Researcher: A tryptophan sits among the helices of this site, next to a leucine-rich strand. The target is a bacterial plasmid stabilization protein, and the binder is a nanobody, numbered sequentially rather than by an antibody scheme.

Target: MHRLLLGPRAQRDLNRLRGKTWARVKEALAALAQTPRPSGCVKLATGAWRIRVGDIRVLYDVDDKARTIEVLRVKHRRESYRRL

Starting binder: EVQLVESGGGLVQPGGSLRLSCAASGFIFGLYSMSWVRQAPGKGLEWVATISSLRNPIYYVDSVKGRFTISRDNAKKSLYLQMNSLRAEDTAVYYCARDKYILVLEPPDLEFDHRGQGTLVTVSS

Structure prediction before any mutation:
């Protein structure tokens, strides 16, 4: 079981979400604590991981030794091409 | 900047009641478990109660069960402690504290990364 940390950029990203999208992302983040690399996750060239929640992409780091996950970004799919 | 500001402390007789409040800002309040901790004069910190962000599991130290009620209002970004049947041993500075981790599904390890300045509760005859 991993513990979740919220990075400062991800905090700002999450503040933009509302309603069903917010709820779905919240559920997906909670599920990462049990399963850090769920079906459909992608390892990025930076070593970070990405999952999709509808049109939202969640970028995160996993530290298996510390059993922590740091949520890095929570971006709409079109925003993700601008930077990682 | 994370800020936690406690209020509602004061002087009360044994058997009395007080309601403490904590105003939170600078973070997404609804993602974090929140706790009350207290420090009696000349003593170390004692954990009092925790309310989770998820499904709102609530935990209390045994000495306050049945007398204290922790609650939160995520829309107002506020944490509360209703204290009834107060005793002299409840005299302490009470602090609002934030868990380090988000979306905790299990009882927290009580790892706090922020706390407020505290509010003094004195229970005396």
């Amino acid at each position: 079981m991993h513990r979740l940390l919220l990075g400062p950029r991800a905090q700002r990203d999450l503040n933009r979400l509302r309603g069903k999208t917010w709820a779905r992302v919240k559920e997906a983040l909670a599920a990462l604590a049990q399963t850090p690399r769920p079906s459909g996750c992608v390892k990025l060239a930076t070593g970070a991981w990405r999952i999709r929640v509808g049109d939202i992409r969640v970028l995160y780091d996993v530290d298996d030794k510390a059993r922590t996950i740091e949520v890095l970004r929570v971006k709409h799919r079109r925003e993700s091409y601008r930077r990682l | 900047e994370v800020q936690l500001v406690e209020s509602g402390g004061g002087l009360v007789q044994p058997g009395g009641s007080l309601r403490l409040s904590c105003a939170a800002s600078g973070f997404i309040f609804g993602l974090y478990s929140m706790s009350w901790v207290r420090q009696a004069p000349g003593k170390g910190l004692e954990w009092v109660a925790t309310i989770s962000s998820l499904r709102n599991p609530i935990y209390y130290v045994d000495s306050v069960k049945g007398r204290f009620t922790i609650s939160r209002d995520n829309a107002k970004k506020s944490l509360y402690l209703q204290m009834n049947s107060l005793r002299a041993e409840d005299t302490a500075v009470y602090y609002c504290a934030r868990d380090k981790y988000i979306l905790v599904l299990e009882p927290p390890d009580l790892e706090f990364d922020h706390r407020g300045q505290g509010t003094l509760v004195t229970v005396s005859s």

Modeller: All structures and outcomes here are computed, not measured, and real binding may differ. Each trial changes binder residues in the best design so far, called the reference.

Researcher: In CDR1, binder L31 rests on target W22 and K26. In CDR3, I102 touches target L4 and L6, with a backbone hydrogen bond to L4. Would you expect L31→R/I102→S to loosen the hold?

Modeller: Yes, the predicted hold loosens greatly. No reliable bound arrangement emerges, perhaps because charged and small polar side chains cover these greasy surfaces poorly.

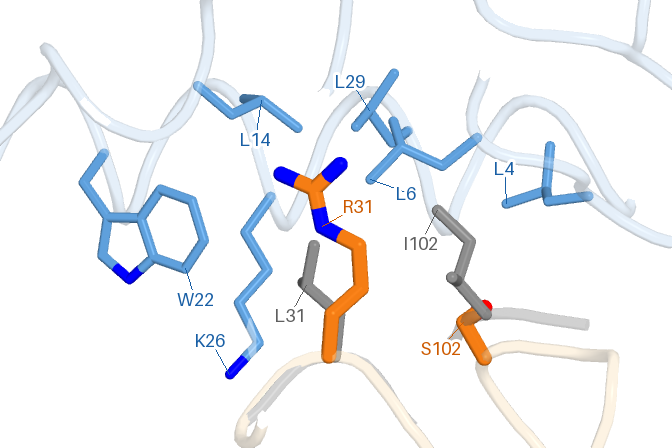
L31→R/I102→S overlaid on the reference pose near target L4, L6, W22 and K26, with old side chains gray, new ones orange and target residues blue. Throughout, dashed lines are the polar contacts of just the one model drawn; only those that persist from model to model count as bonds in the text.

Researcher: Next is I28→M/L31→V/Y101→I/L103→Q. Besides L31's contacts, I28 meets target Q11, L14 and N15; Y101 lies along target R3, L4 and L5; and L103 touches target L4, K26, L29 and A30. Would this variant lose grip?

Modeller: Yes, its modelled grip weakens sharply, and its placement becomes uncertain. Helix and strand contacts are altered together, so no single change can be blamed.

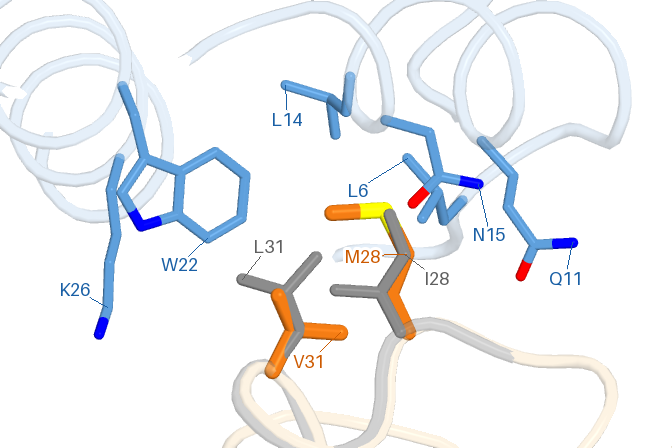
I28→M/L31→V overlaid on the reference pose, near target Q11, L14, N15, W22 and K26.

Researcher: Binder K100 leans on target L5, and D109 forms a salt bridge with target R3. Does binding get worse or better with K100→R/D109→T?

Modeller: Better, the prediction says, and this becomes the reference. R100 still leans on target L5, while T109 rests against target R3 without the salt bridge. That charge pair seems dispensable, though the contacts don't explain the gain.

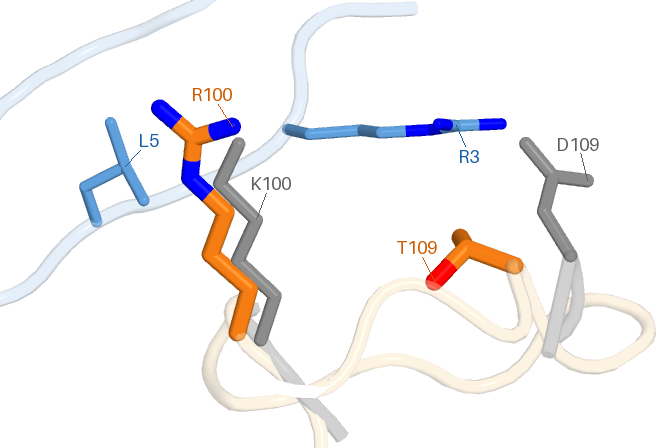
K100→R/D109→T with target R3 and L5.

Researcher: Binder Y101 and L103 cover the target's strand and neighbouring helix, while T109 touches target R3 and E111 grazes it. Would you expect Y101→W/L103→M/T109→Q/E111→Y to loosen the hold?

Modeller: Yes, a far looser hold is expected, with no dependable pose. The bulkier ring or more flexible methionine might fit poorly, but neither is tested alone.

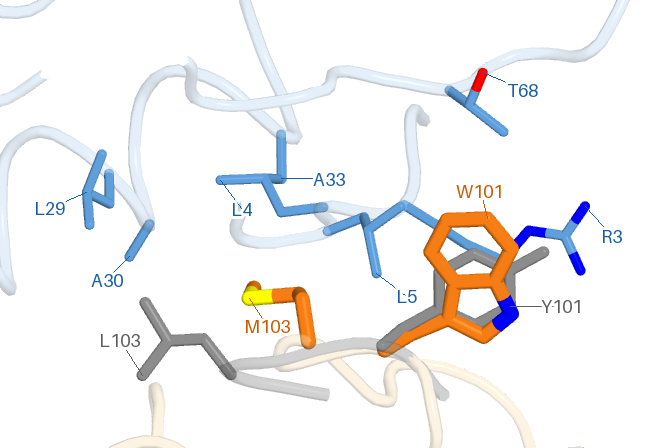
Y101→W/L103→M with target R3, L4, L5, L29 and A30.

Researcher: Binder R98 has no lasting target contact, I102 and L103 share target L4, and T109 meets target R3. If R98→Y/I102→F/L103→N/T109→E were made, would it lose grip?

Modeller: Yes, its predicted grip falls steeply, and it finds no clear position. Phenylalanine may crowd the paired backbones, and polar asparagine may suit the target's leucines badly.

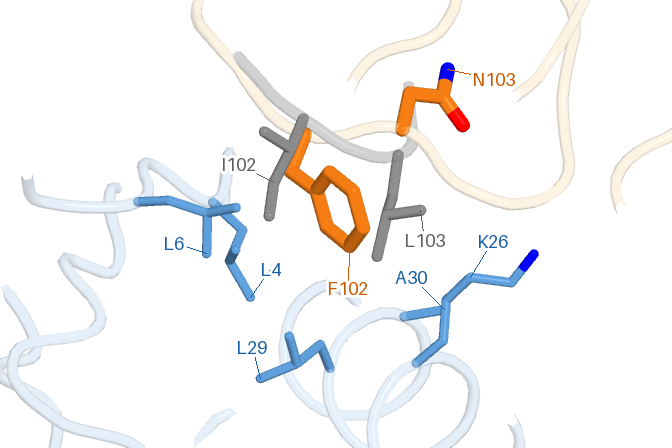
I102→F/L103→N with target L4, L6, K26, L29 and A30.

Researcher: Binder F27 brushes target Q11, L31 sits on target W22 and K26, and Y101 and L103 both reach target L4. Is binding worse or better with F27→R/L31→D/Y101→I/L103→I?

Modeller: Much worse, as computed, with no trustworthy contacts to read. Burying aspartate against tryptophan could be costly, and isoleucine, branching close to the backbone, need not fit where leucine does.

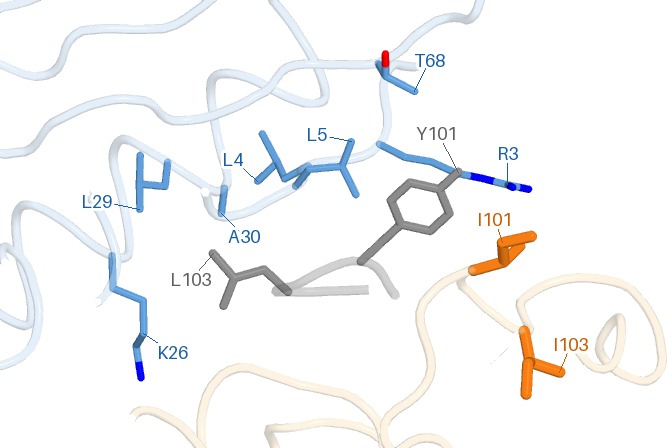
Y101→I/L103→I overlaid on the reference pose, near target R3, L4, L5, K26, L29 and A30.

Researcher: Binder Y32 skims target L6 and Q11, while Y101 follows the target strand. Would you expect Y32→D/Y101→R to loosen the hold?

Modeller: Yes, the modelled hold is far weaker, and the docking is unresolved. Both aromatic rings give way to charges near target leucines, and the arginine might also repel target R3.

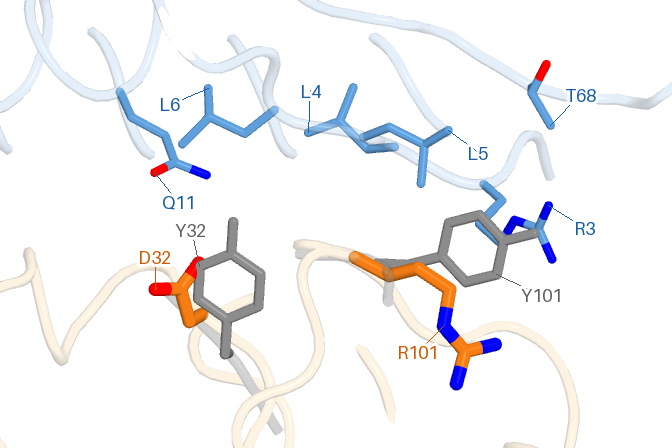
Y32→D/Y101→R with target R3, L4, L5, L6 and Q11.

Researcher: Take those same tyrosines, one lightly touching the target and one lying along its strand. Would a Y32→M/Y101→F variant lose grip?

Modeller: Yes, a large loss is predicted, and the binder shifts. F101 keeps the strand contacts and adds target T68, while M32 only grazes target L6. Binder L31 trades target K26 for L6 and L14, and binder L54 picks up that lysine. R100 leaves target L5, and L103 leaves target L4. The new contacts apparently fail to make up for the old arrangement.

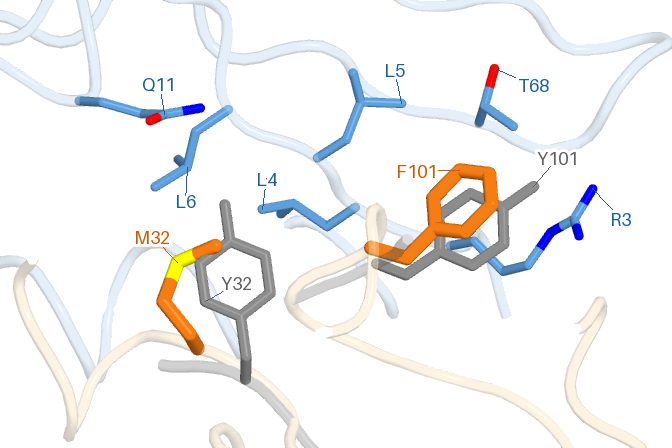
Y32→M/Y101→F with target R3, L4, L5, L6, Q11 and T68.

Researcher: In the reference, I28 meets target Q11, L14, N15 and also W22. I102 pairs with target L4, E106 touches target M1, and E111 grazes target R3. Does I28→T/I102→V/E106→V/E111→W make binding worse or better?

Modeller: Far worse, by prediction, without a credible pose. Shortening both isoleucines may leave gaps against helix and strand, although the other changes could contribute.

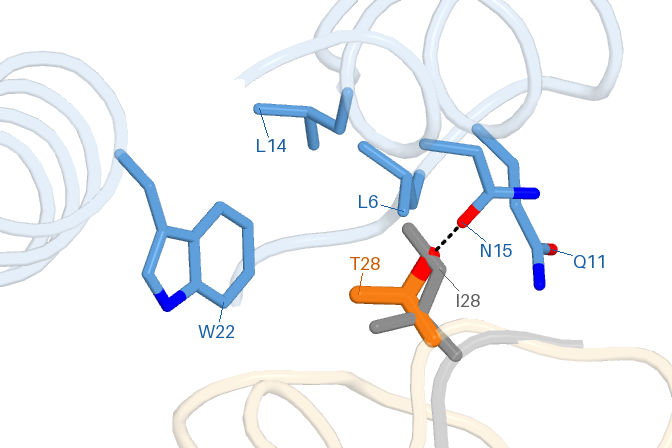
I28→T with target Q11, L14, N15 and W22.

Researcher: With Y101 on target R3, L4 and L5, and E106 on target M1, would you expect Y101→R/E106→R to loosen the hold?

Modeller: Yes, the computed hold weakens greatly, and no placement is convincing. Extra positive charge near target R3 is a plausible cause, consistent with the earlier arginine at binder position 101.

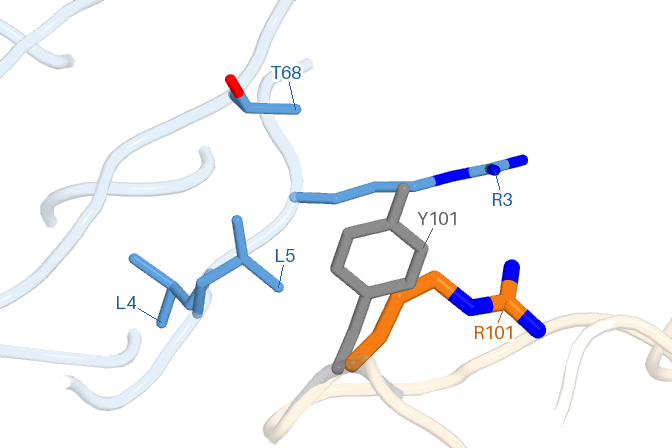
Y101→R overlaid on the reference pose, near target R3, L4, L5 and T68.

Researcher: Binder L31 lies against target W22 and K26, and T109 against target R3. If L31→Y/T109→E were made, would it lose grip?

Modeller: Yes, its expected grip is much looser, with no settled pose. Tyrosine may be too large here. Arginine, valine and aspartate also appear at this position in losing variants, suggesting a preference for leucine's shape, though each comes with other changes.

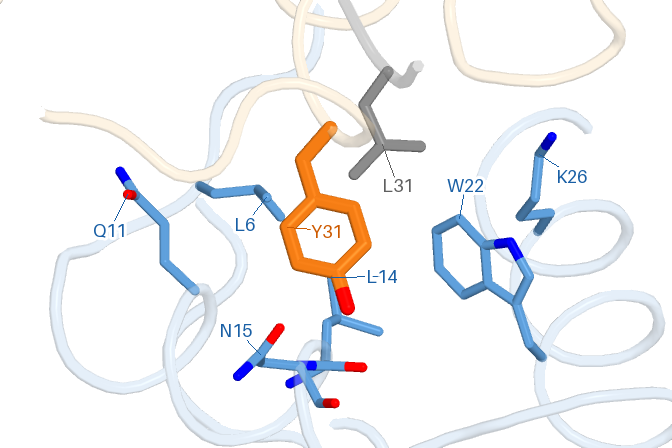
L31→Y with target L14, W22 and K26.

Researcher: Binder I102 sits against target L4 and L6, and E111 just reaches target R3. Is binding worse or better with I102→Q/E111→Q?

Modeller: Much worse, the prediction suggests, and the complex is poorly defined. Glutamine could in principle keep the backbone hydrogen bond, so losing isoleucine's hydrophobic fit seems the likelier cause.

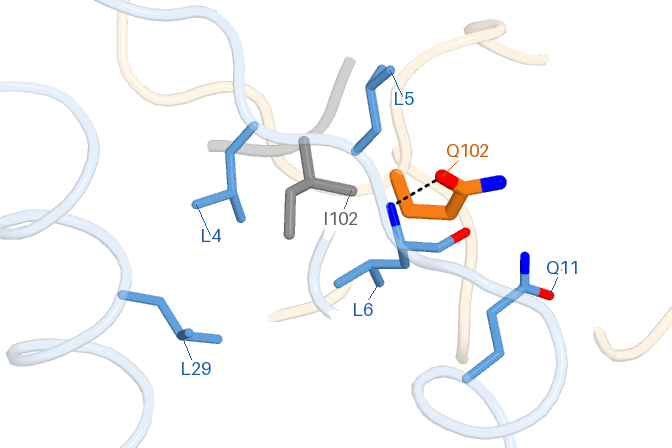
I102→Q with target L4, L5, L6 and L29.

Researcher: Binder I28 spans target Q11, L14, N15 and W22, while T109 touches target R3. Would you expect I28→V/T109→E to loosen the hold?

Modeller: Yes, it is predicted to loosen, though less drastically. V28 keeps target Q11 and W22 but loses L14 and N15. Its backbone and binder Y32 both gain hydrogen bonds to target Q11. E109 makes no stable contact, despite its charge being opposite to target R3's. The added bonds seem not to repay the lost packing.

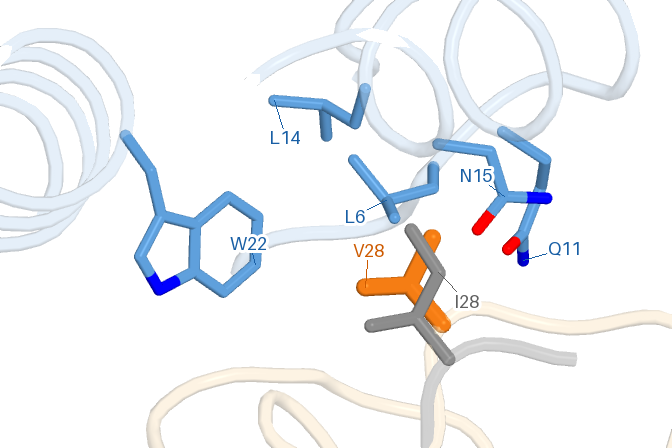
I28→V with target Q11, L14, N15 and W22.

Researcher: Neither binder G30 in CDR1 nor P57 in CDR2 consistently touches the target. Would a G30→E/P57→T variant lose grip?

Modeller: No, its predicted grip tightens, making it the reference. E30 lies against target W22, hydrogen-bonds to it and forms a salt bridge with target K26, while T57 makes no lasting contact. A carboxylate suits both tryptophan's ring NH and lysine's charge, so E30 plausibly helps, but the two changes are not separated.

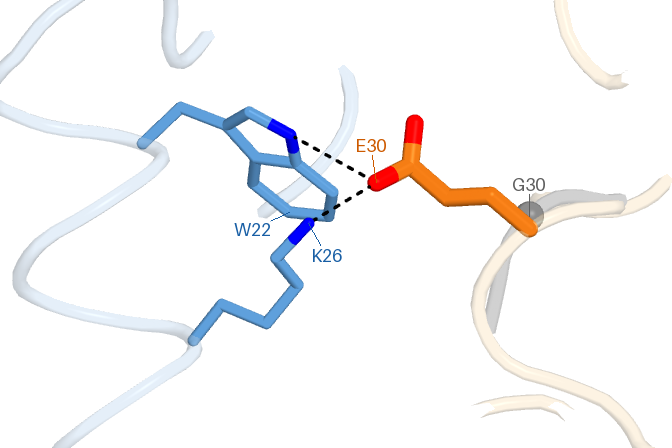
G30→E with target W22 and K26.

Researcher: Binder E106 touches target M1, while N56, L105 and F112 have no regular target partner. Does binding get worse or better with N56→G/L105→D/E106→G/F112→Y?

Modeller: Better, as modelled, and all these changes enter the reference. None of the new residues steadily touches the target, and the contact with target M1 disappears, so the contacts don't explain the improvement.

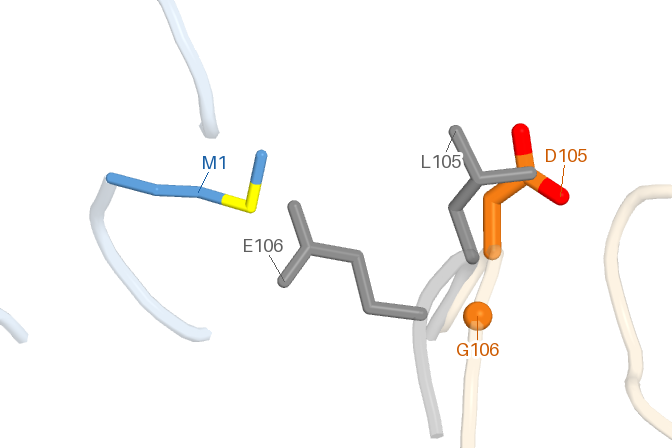
L105→D/E106→G with target M1.

Researcher: Binder S52 and L110 lack persistent target contacts, Y101 lines the target strand, and T109 meets target R3. Would you expect S52→T/Y101→G/T109→D/L110→G to loosen the hold?

Modeller: Yes, the computed hold loosens, so the reference stands. G101 only skims target R3, L4 and L5. Binder D109 and D99 form salt bridges with target R3, but R100 brings a like charge close to it. Lost ring packing may outweigh those bridges, although the binder still docks without the tyrosine.

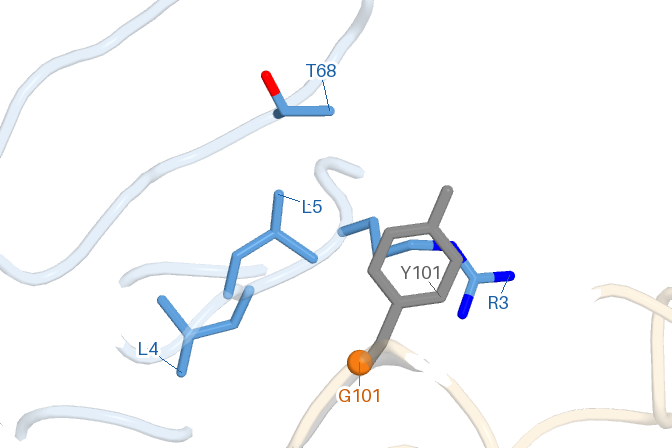
Y101→G with target R3, L4, L5 and T68.

Researcher: Which design comes out best overall?

Modeller: The one carrying G30→E/N56→G/P57→T/K100→R/L105→D/E106→G/D109→T/F112→Y. It is predicted to bind far better than the start, with a confidently modelled interface.

Final binder: EVQLVESGGGLVQPGGSLRLSCAASGFIFELYSMSWVRQAPGKGLEWVATISSLRGTIYYVDSVKGRFTISRDNAKKSLYLQMNSLRAEDTAVYYCARDRYILVDGPPTLEYDHRGQGTLVTVSS

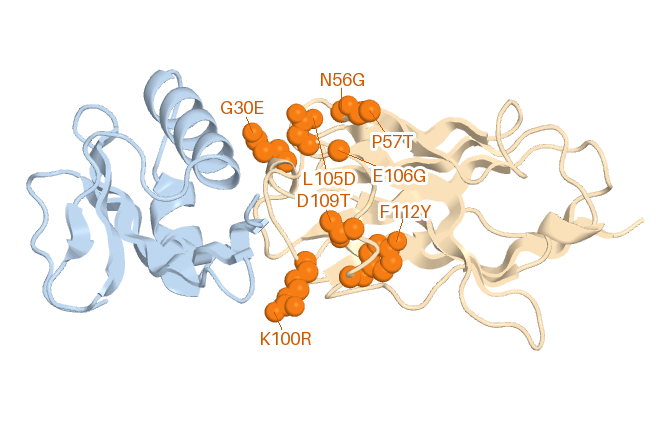
The whole final complex, with the target pale blue, the binder pale orange and side chains that differ from the start as orange spheres.

Researcher: What does this target want from a binder?

Modeller: The predictions favor closely fitted hydrophobic side chains on both helices and strand. In CDR1, that means I28 against target Q11, L14, N15 and W22, and L31 against target W22 and K26, with an acidic E30 engaging that same pair. In CDR2, L54 covers target A30.

In CDR3, they favor aromatic Y101 along the strand, aliphatic I102 on target L4 and L6 with its backbone bonded to L4, and L103 bridging strand and helix. R100 on target L5 and a small, neutral T109 on target R3 are favored as a pair.

They disfavor variants that resize or add polarity at binder positions 28, 31, 102 and 103, or replace Y101, and extra salt bridges to target R3 are no guarantee of a gain. Every trial combines changes, so these individual preferences are inferences. The predicted gains all come from keeping that hydrophobic core intact and changing residues around it.